Substitutions in a nanobody directed at a Knr4/Smi1-like protein

A helical leucine near the N terminus of the Knr4/Smi1-like domain-containing protein from Chromatium okenii marked the site addressed by the nanobody (VHH) described here. All structures and binding outcomes came from computational prediction, and none was measured.

Target sequence: MGQRSFKVKASSFIQLQLSVNLPEDYKEFLDTTGYLCFDNISQEIYGYEQGFDIEKLPCVIAATKNNKEDYSLDPTEIVISHANYEDHIIILNTQTSYIFEISLDGYKKKLANSFSDWLSVMLARNEANN

Starting nanobody: QVQLVESGGGLVQAGGSLRLSCAASGSTISNYVMGWYRQAPGKERELVAAINRPGTITYYADSVKGRFTISRDNAKNTVYLQMNSLKPEDTAVYYCAAVGYNGSIIYWGQGTQVTVSS

The two are predicted to dock like this:
């Protein structure tokens, strides 16, 4: 029974499965929180928790794999949220730590310099809409 | 179907080194994350090291960081564990494992004994 699973921290599992080196702040999010849903702004931050179906949202593996070809993602880019506007998605560039909003038509806007900065904005927005 | 066979275990003095090999047959292991596990008497099997499919990302348990190195040669269908600065606490049966996409272990090797004497 106990020999059926890989048994590593969420951050290590994601790094191995997506072949990326994650920024420390996103690793901490994965290892302490796993996943967040902001009801007041209808936003999810993709991640991983034990028991997730890794082929479906809100798993970050699914989000990244399912969007890789359509959005032409760089191997170091992962999908951490949906912008809830048309086909816009939010990506983390794991090399630079930068957060971008991108679309299928080539729209690209830098939202933050790091996951932590972006998360702080989301938390403030969620509180403001309470 | 993949069969995994470990080799390279044995008796070694503390401070010594061993290199474990895991040869795969039946099918290529290039499609799997690969891991080395160990099980000491009376303890649960624990993950020691893991390596992603192309060999560019590795994981190590804290107890072996800086002393053990996992690597793979996909052309030879083989995974390695270089074990340096061995301690008696490293004494265990070491198993090679192939990890599926969902994190479950799909294939296990039969194990190789490593014994580190003080």

Residues were numbered sequentially along each chain, without an antibody numbering scheme. The leucine, target L16, initially lay against binder V33 in CDR1 and N52 and I57 in CDR2. Binder V33, L47, A50 and V99 gathered around target F6, while CDR3 stretched from target R4 to I61. Each variant was built from, and compared with, the incumbent, the best design up to that point.

N52S/G103E/S104Q/I105P scored above the starting design and became the incumbent. In CDR3, E103 traded glycine's backbone hydrogen bond with target F6 for packing against target Y48 and hydrogen bonds to Y48 and the G51 backbone. Binder Q104 settled against target S5, whereas P105, lacking an amide hydrogen, lost the backbone bond to target R4. In CDR2, S52 lay against target L16 and S19 without asparagine's hydrogen bond. The glutamate's reach plausibly helped, although no substitution was tested alone.

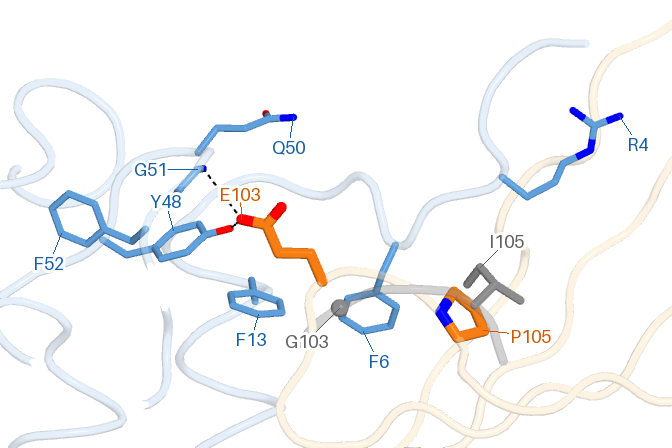
G103E and I105P near target R4, F6, Y48 and G51, with old side chains in gray, new ones in orange and target residues in blue. Throughout, dashed lines are the polar contacts of just the one model drawn; a bond that most other predictions lack is treated as absent in the text.

Y101L/E103P was expected to hurt greatly and was discarded. Binder Y101 had rested on target I61 and K65, both helical, but leucine met the target loop residue I54 instead. Proline at 103, whose side chain cannot hydrogen-bond, lost the links to target Y48 and G51 and found no lasting replacement.

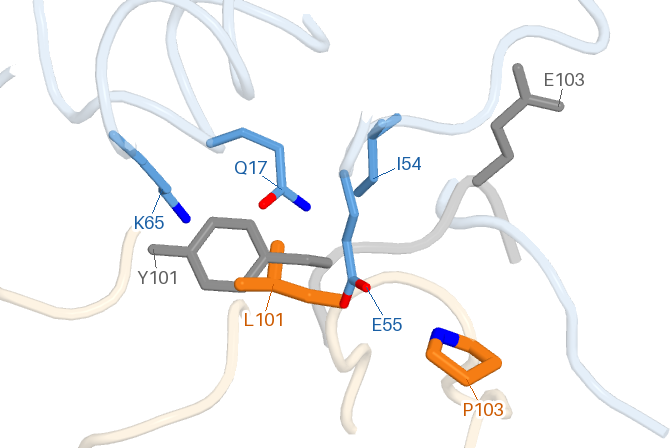
Y101L and E103P near target Q17, I54, E55 and K65, with the old binder superposed on the new pose.

Y59W/I106A scored above the incumbent, and both substitutions were carried forward. In CDR2, Y59 had touched target V8 and S12, whereas tryptophan spanned V8 and L16. Binder position 106 made no persistent contact before or after. The broader indole may have suited the aliphatic target side chains, though an indirect effect of I106A remained possible.

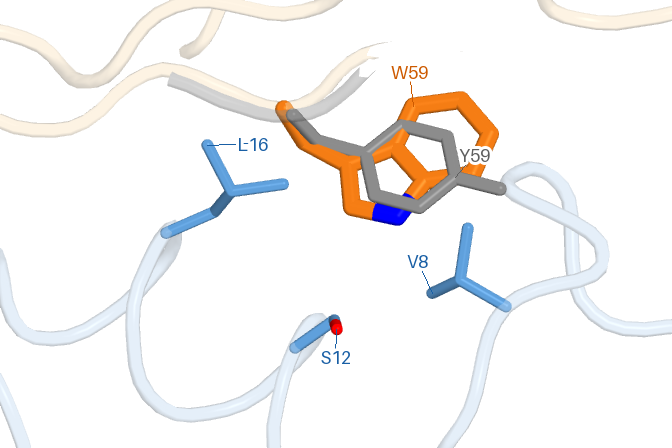
Y59W beside target V8, S12 and L16.

T56S/E103D scored below the incumbent and was not kept. Binder position 56 only grazed target S19 with either side chain. Aspartate at 103 gave up the hydrogen bond and packing with target Y48, instead lying against target F13 and pairing backbones with F6. Being one methylene shorter than glutamate, it may have lacked the reach for Y48 despite having the same charge.

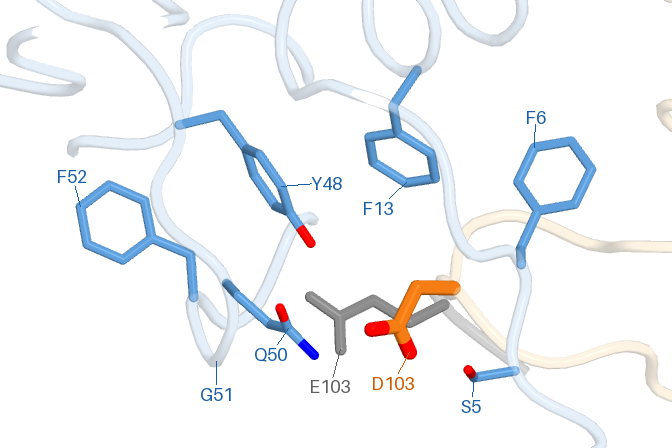
E103D among target F6, F13, Y48 and G51.

V99T/N102S was expected to help, and this variant took over as incumbent. Binder position 99 left target F6 and, as threonine, only brushed target Q17. At 102, asparagine's glancing contacts gave way to a hydrogen bond from the serine backbone to Q17. Elsewhere, binder S52 and T56 gained hydrogen bonds to target S19, and E103 met target Q50. Small polar residues in CDR3 perhaps let the loops seat better on this polar surface.

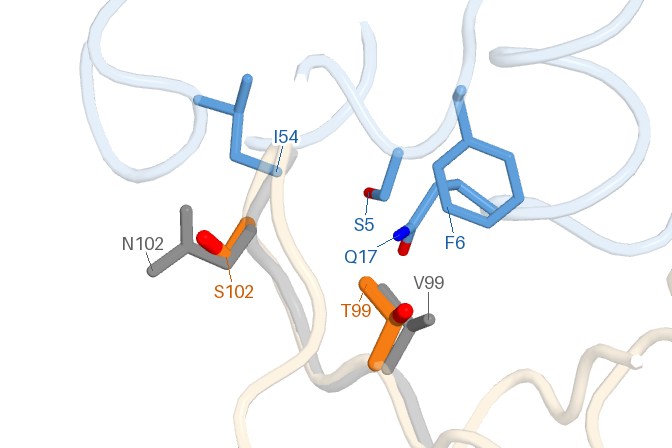
V99T and N102S near target S5, F6, Q17 and I54.

S52K/S102I scored far below the incumbent. The variant could not be placed reliably on the target, so its contacts were unknown. Binder S52 had fitted against target L16 and S19, and the S102 backbone had bonded to target Q17. Either site may have lacked room for a larger side chain.

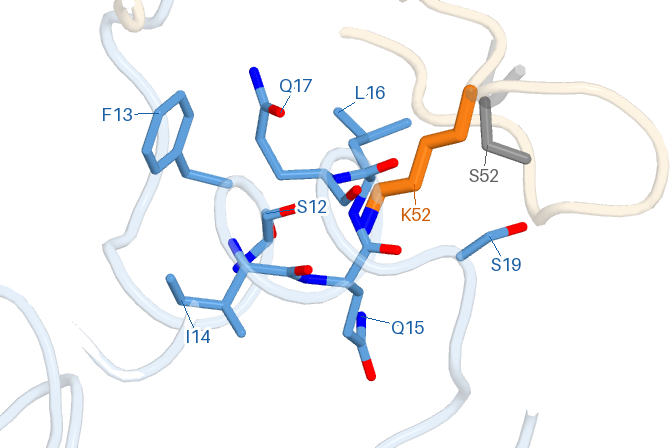
S52K near target L16, Q17 and S19, with the variant superposed on the earlier design's pose.

R53T/E103Y was expected to hurt severely. In CDR2, R53 had hydrogen-bonded to both the backbone and side chain of target Q17, while the shorter threonine held no steady contact. The bond from binder S102 to Q17 also disappeared. Tyrosine at 103 nestled among target F6, F13 and Y48, but this aromatic packing apparently did not repay the hydrogen bonds lost at Q17, Y48 and G51.

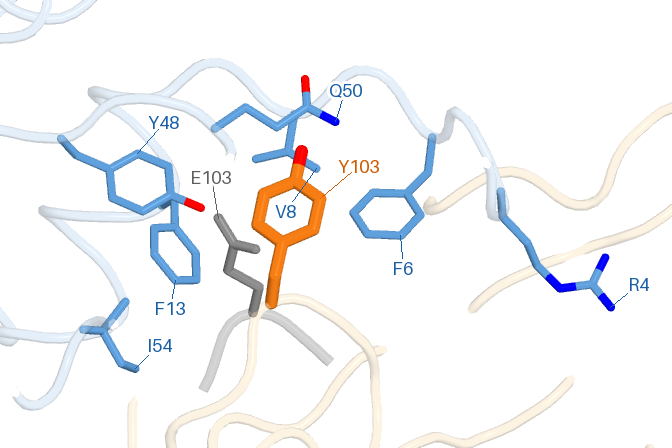
E103Y among target F6, F13, Y48 and Q50.

With I57S/E103P, the design scored far below the incumbent, and no dependable complex emerged. Binder I57 had covered target Q15, L16, S19 and V20, a stretch that serine was probably too small to span. Proline also removed the carboxylate at 103 and may have constrained CDR3.

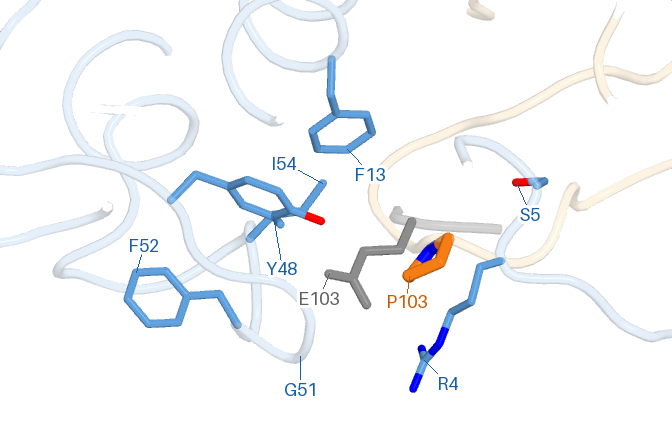
E103P near target F13, Y48 and G51, with the variant overlaid on the earlier design's pose.

I57V/T58D scored about level with the incumbent, which was retained. Valine preserved isoleucine's contacts with target Q15, L16, S19 and V20, suggesting that a slightly smaller branched hydrophobe sufficed. Binder position 58 only skimmed target L16 in either form, and its new charge found no partner on the target.

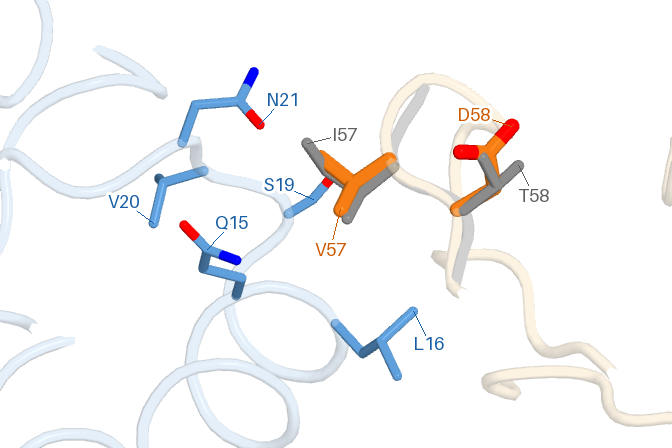
I57V and T58D beside target Q15, L16, S19 and V20.

A50T/P54L/W59K/E103Q was expected to hurt markedly. In the incumbent, binder A50 and W59 had lain against target L16, W59 also against V8, and P54 against target S19. The variant enlarged positions 50 and 54, put a charge in place of the indole and neutralized E103. Without a trustworthy pose, contacts could not show which change mattered.

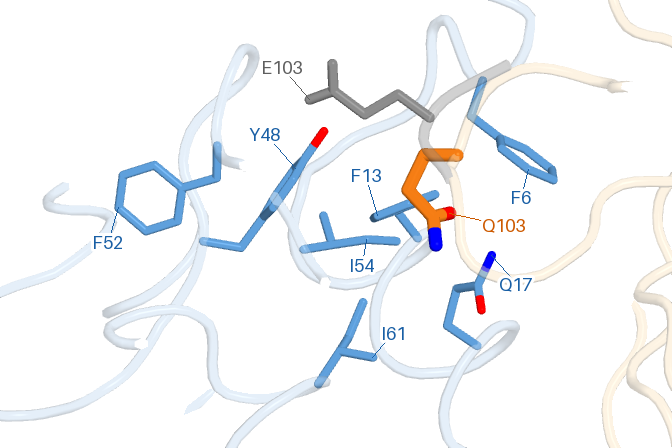
E103Q near target F13, Y48 and F52, with the variant placed on the earlier design's pose.

V33T/I51V/P54T/Y101V scored far below the incumbent. Binder T33 kept target L16 but lost Q17, V51 stayed peripheral, and T54 gained a hydrogen bond to target S19. Valine at 101 touched target I54 and E55 in place of I61 and K65. Binder R53 and S102 each lost a bond to Q17, and R53 came close to the similarly charged K65. Looser engagement of Q17 and charge repulsion could both have contributed.

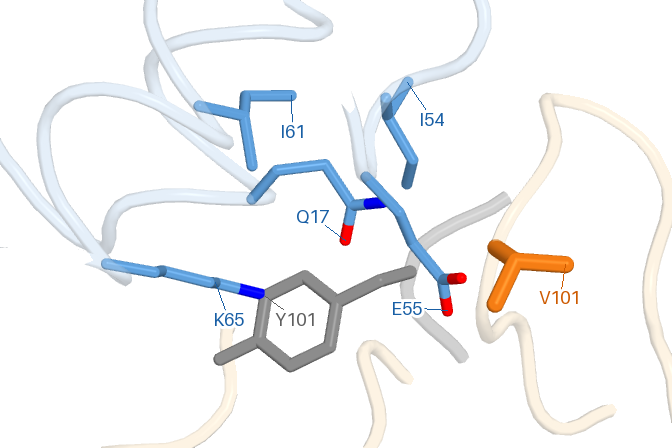
Y101V among target I54, E55, I61 and K65.

A50S/S52D/R53D/E103L was expected to hurt heavily, and its position on the target was left uncertain. It put adjacent acids into CDR2 where serine and arginine had hydrogen-bonded to target S19 and Q17. Leucine at 103, meanwhile, offered no polar side chain to target Y48 or G51. Any of these changes might have unsettled the interface.

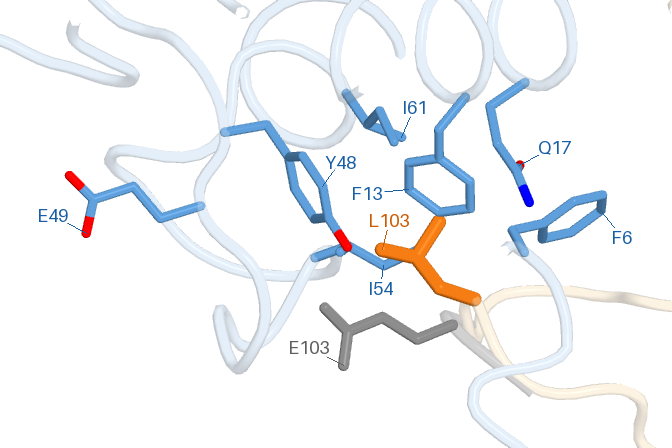
E103L near target F13, Y48 and E49, with the variant superposed on the earlier design's pose.

The variant Y101I/S102T scored far below the incumbent. Isoleucine, like leucine and valine before it, contacted target I54 instead of I61 and K65, suggesting that tyrosine's length or ring was needed to reach them. Binder T102 lacked the backbone bond to target Q17. The disturbance extended to CDR2, where S52 and T56 lost their hydrogen bonds to target S19.

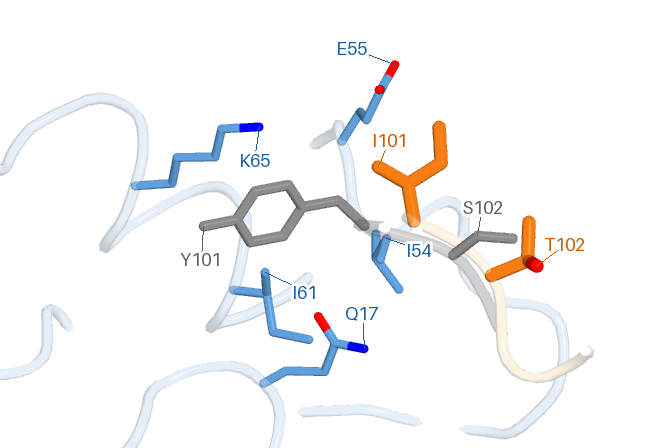
Y101I and S102T near target Q17, I54, I61 and K65.

V33F/W59F/S102F/E103D was expected to hurt greatly and yielded no credible pose. Phenylalanines replaced compact binder residues at 33, beside target L16 and Q17, and at 102, beside Q17, so crowding was one possible cause. The smaller ring at 59 and the shorter acid at 103 may have added to the cost.

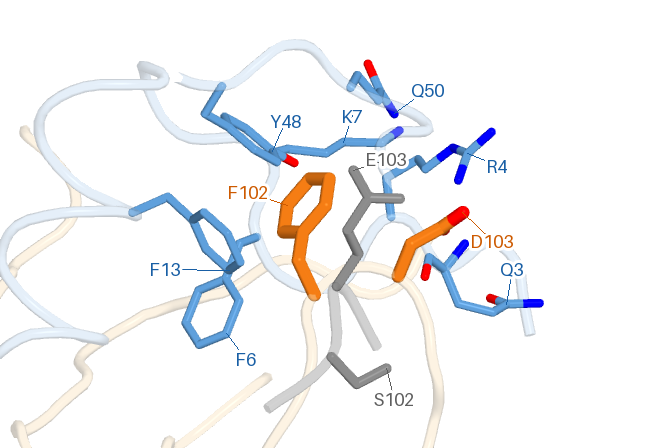
S102F and E103D near target F6, F13, Y48 and Q50, with the variant overlaid on the earlier design's pose.

With S52G/I57M, the nanobody scored far below the incumbent. Glycine left only faint contact with target L16 and S19, and binder P54 and T56 also lost their hold on S19, although the R53 backbone gained a bond to it. Methionine kept target Q15 and V20 but exchanged L16 and S19 for N21. CDR2 thus appeared to have lost its close fit over the middle of this stretch.

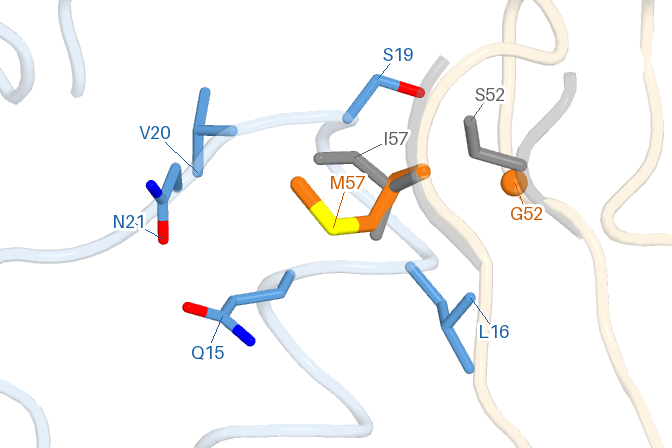
S52G and I57M beside target Q15, L16, S19, V20 and N21.

R53P/E103F was expected to hurt badly. Proline could not reproduce arginine's hydrogen bonds to target Q17. Binder S52 and T56 also lost their bonds to target S19, and W59 parted from target L16. Phenylalanine at 103 lay against target F13, Y48 and I54 without hydrogen bonding. As with tyrosine, aromatic contact seemed a poor exchange, but both variants had also removed R53.

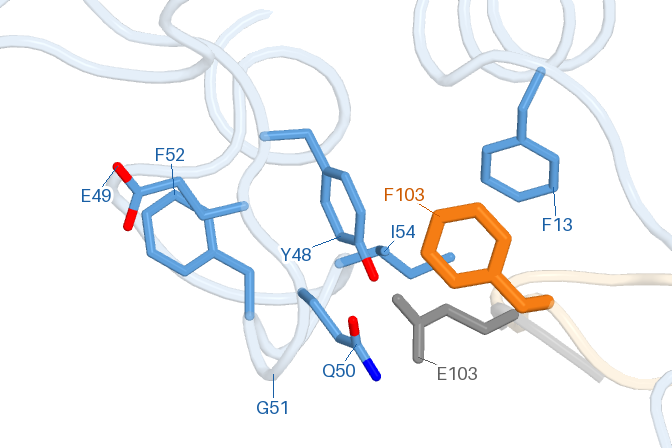
E103F among target F13, Y48, G51 and I54.

S52I/S102M scored far below the incumbent, with no reliable binding geometry. Larger hydrophobic residues replaced the binder serines next to target S19 and Q17. The result was consistent with tight, polar surroundings, though there were no new contacts to confirm this.

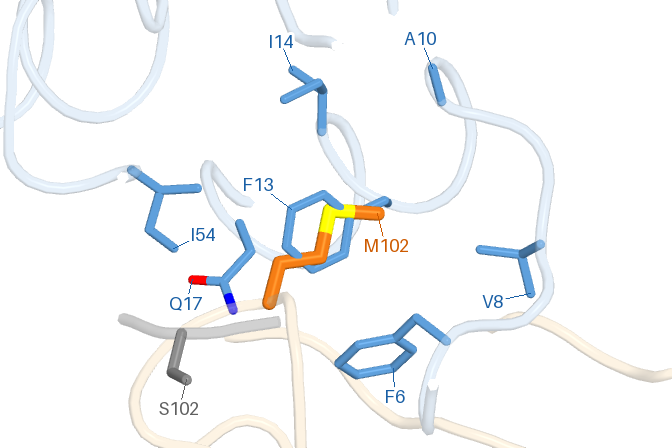
S102M near target F13, Q17 and I54, with the variant placed on the earlier design's pose.

I51V/S52K was expected to hurt severely, and the complex was too uncertain to interpret. Binder I51 had scarcely met target L16, and valine was a conservative replacement. Because S102 was intact this time, suspicion fell more directly on the long, charged lysine in the space beside target L16 and S19.

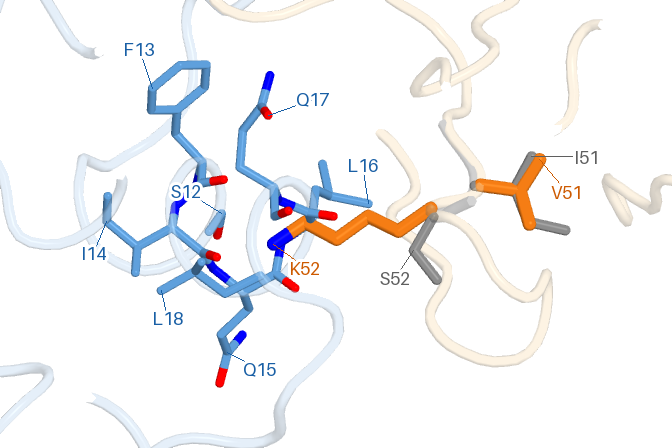
I51V and S52K near target Q15, L16 and Q17, with the variant superposed on the earlier design's pose.

The best design overall was the incumbent established by V99T/N102S. It carried N52S/Y59W/V99T/N102S/G103E/S104Q/I105P/I106A, scored far above the starting nanobody and had a confidently predicted interface.

Final nanobody: QVQLVESGGGLVQAGGSLRLSCAASGSTISNYVMGWYRQAPGKERELVAAISRPGTITWYADSVKGRFTISRDNAKNTVYLQMNSLKPEDTAVYYCAATGYSEQPAYWGQGTQVTVSS

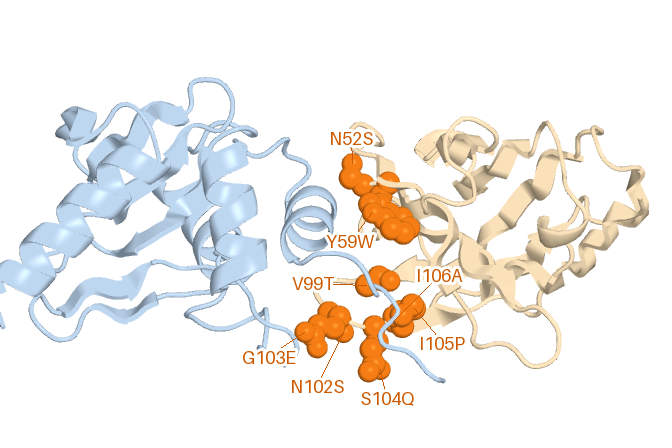
The whole final complex, with the target in pale blue, the binder in pale orange and side chains that differ from the start as orange spheres.

Taken together, the predictions favored a binder that covered target L16 with nonpolar side chains and hydrogen-bonded to neighboring Q17 and S19. Binder V33, A50, I57 and W59 supplied the cover, with valine tolerated at 57, while framework L47 rested on target F6. Binder S52 and T56 offered hydroxyls to S19, and R53 joined the backbones of G100 and S102 in holding Q17. In CDR3, the favored side chains were tyrosine at 101, against target I61 and K65, and glutamate at 103, reaching target Y48, Q50 and G51.

The predictions disfavored variants with bulky or charged residues or glycine at binder position 52, residues larger than serine at 102, serine or methionine at 57, aliphatic residues at 101, or replacements for R53 or E103, even the closely related aspartate at 103. Since substitutions always came in groups, these preferences remained inferences. They pointed to small polar residues at 52 and 102, a branched hydrophobe at 57, aromatics at 59 and 101, and long hydrogen-bonding side chains at 53 and 103.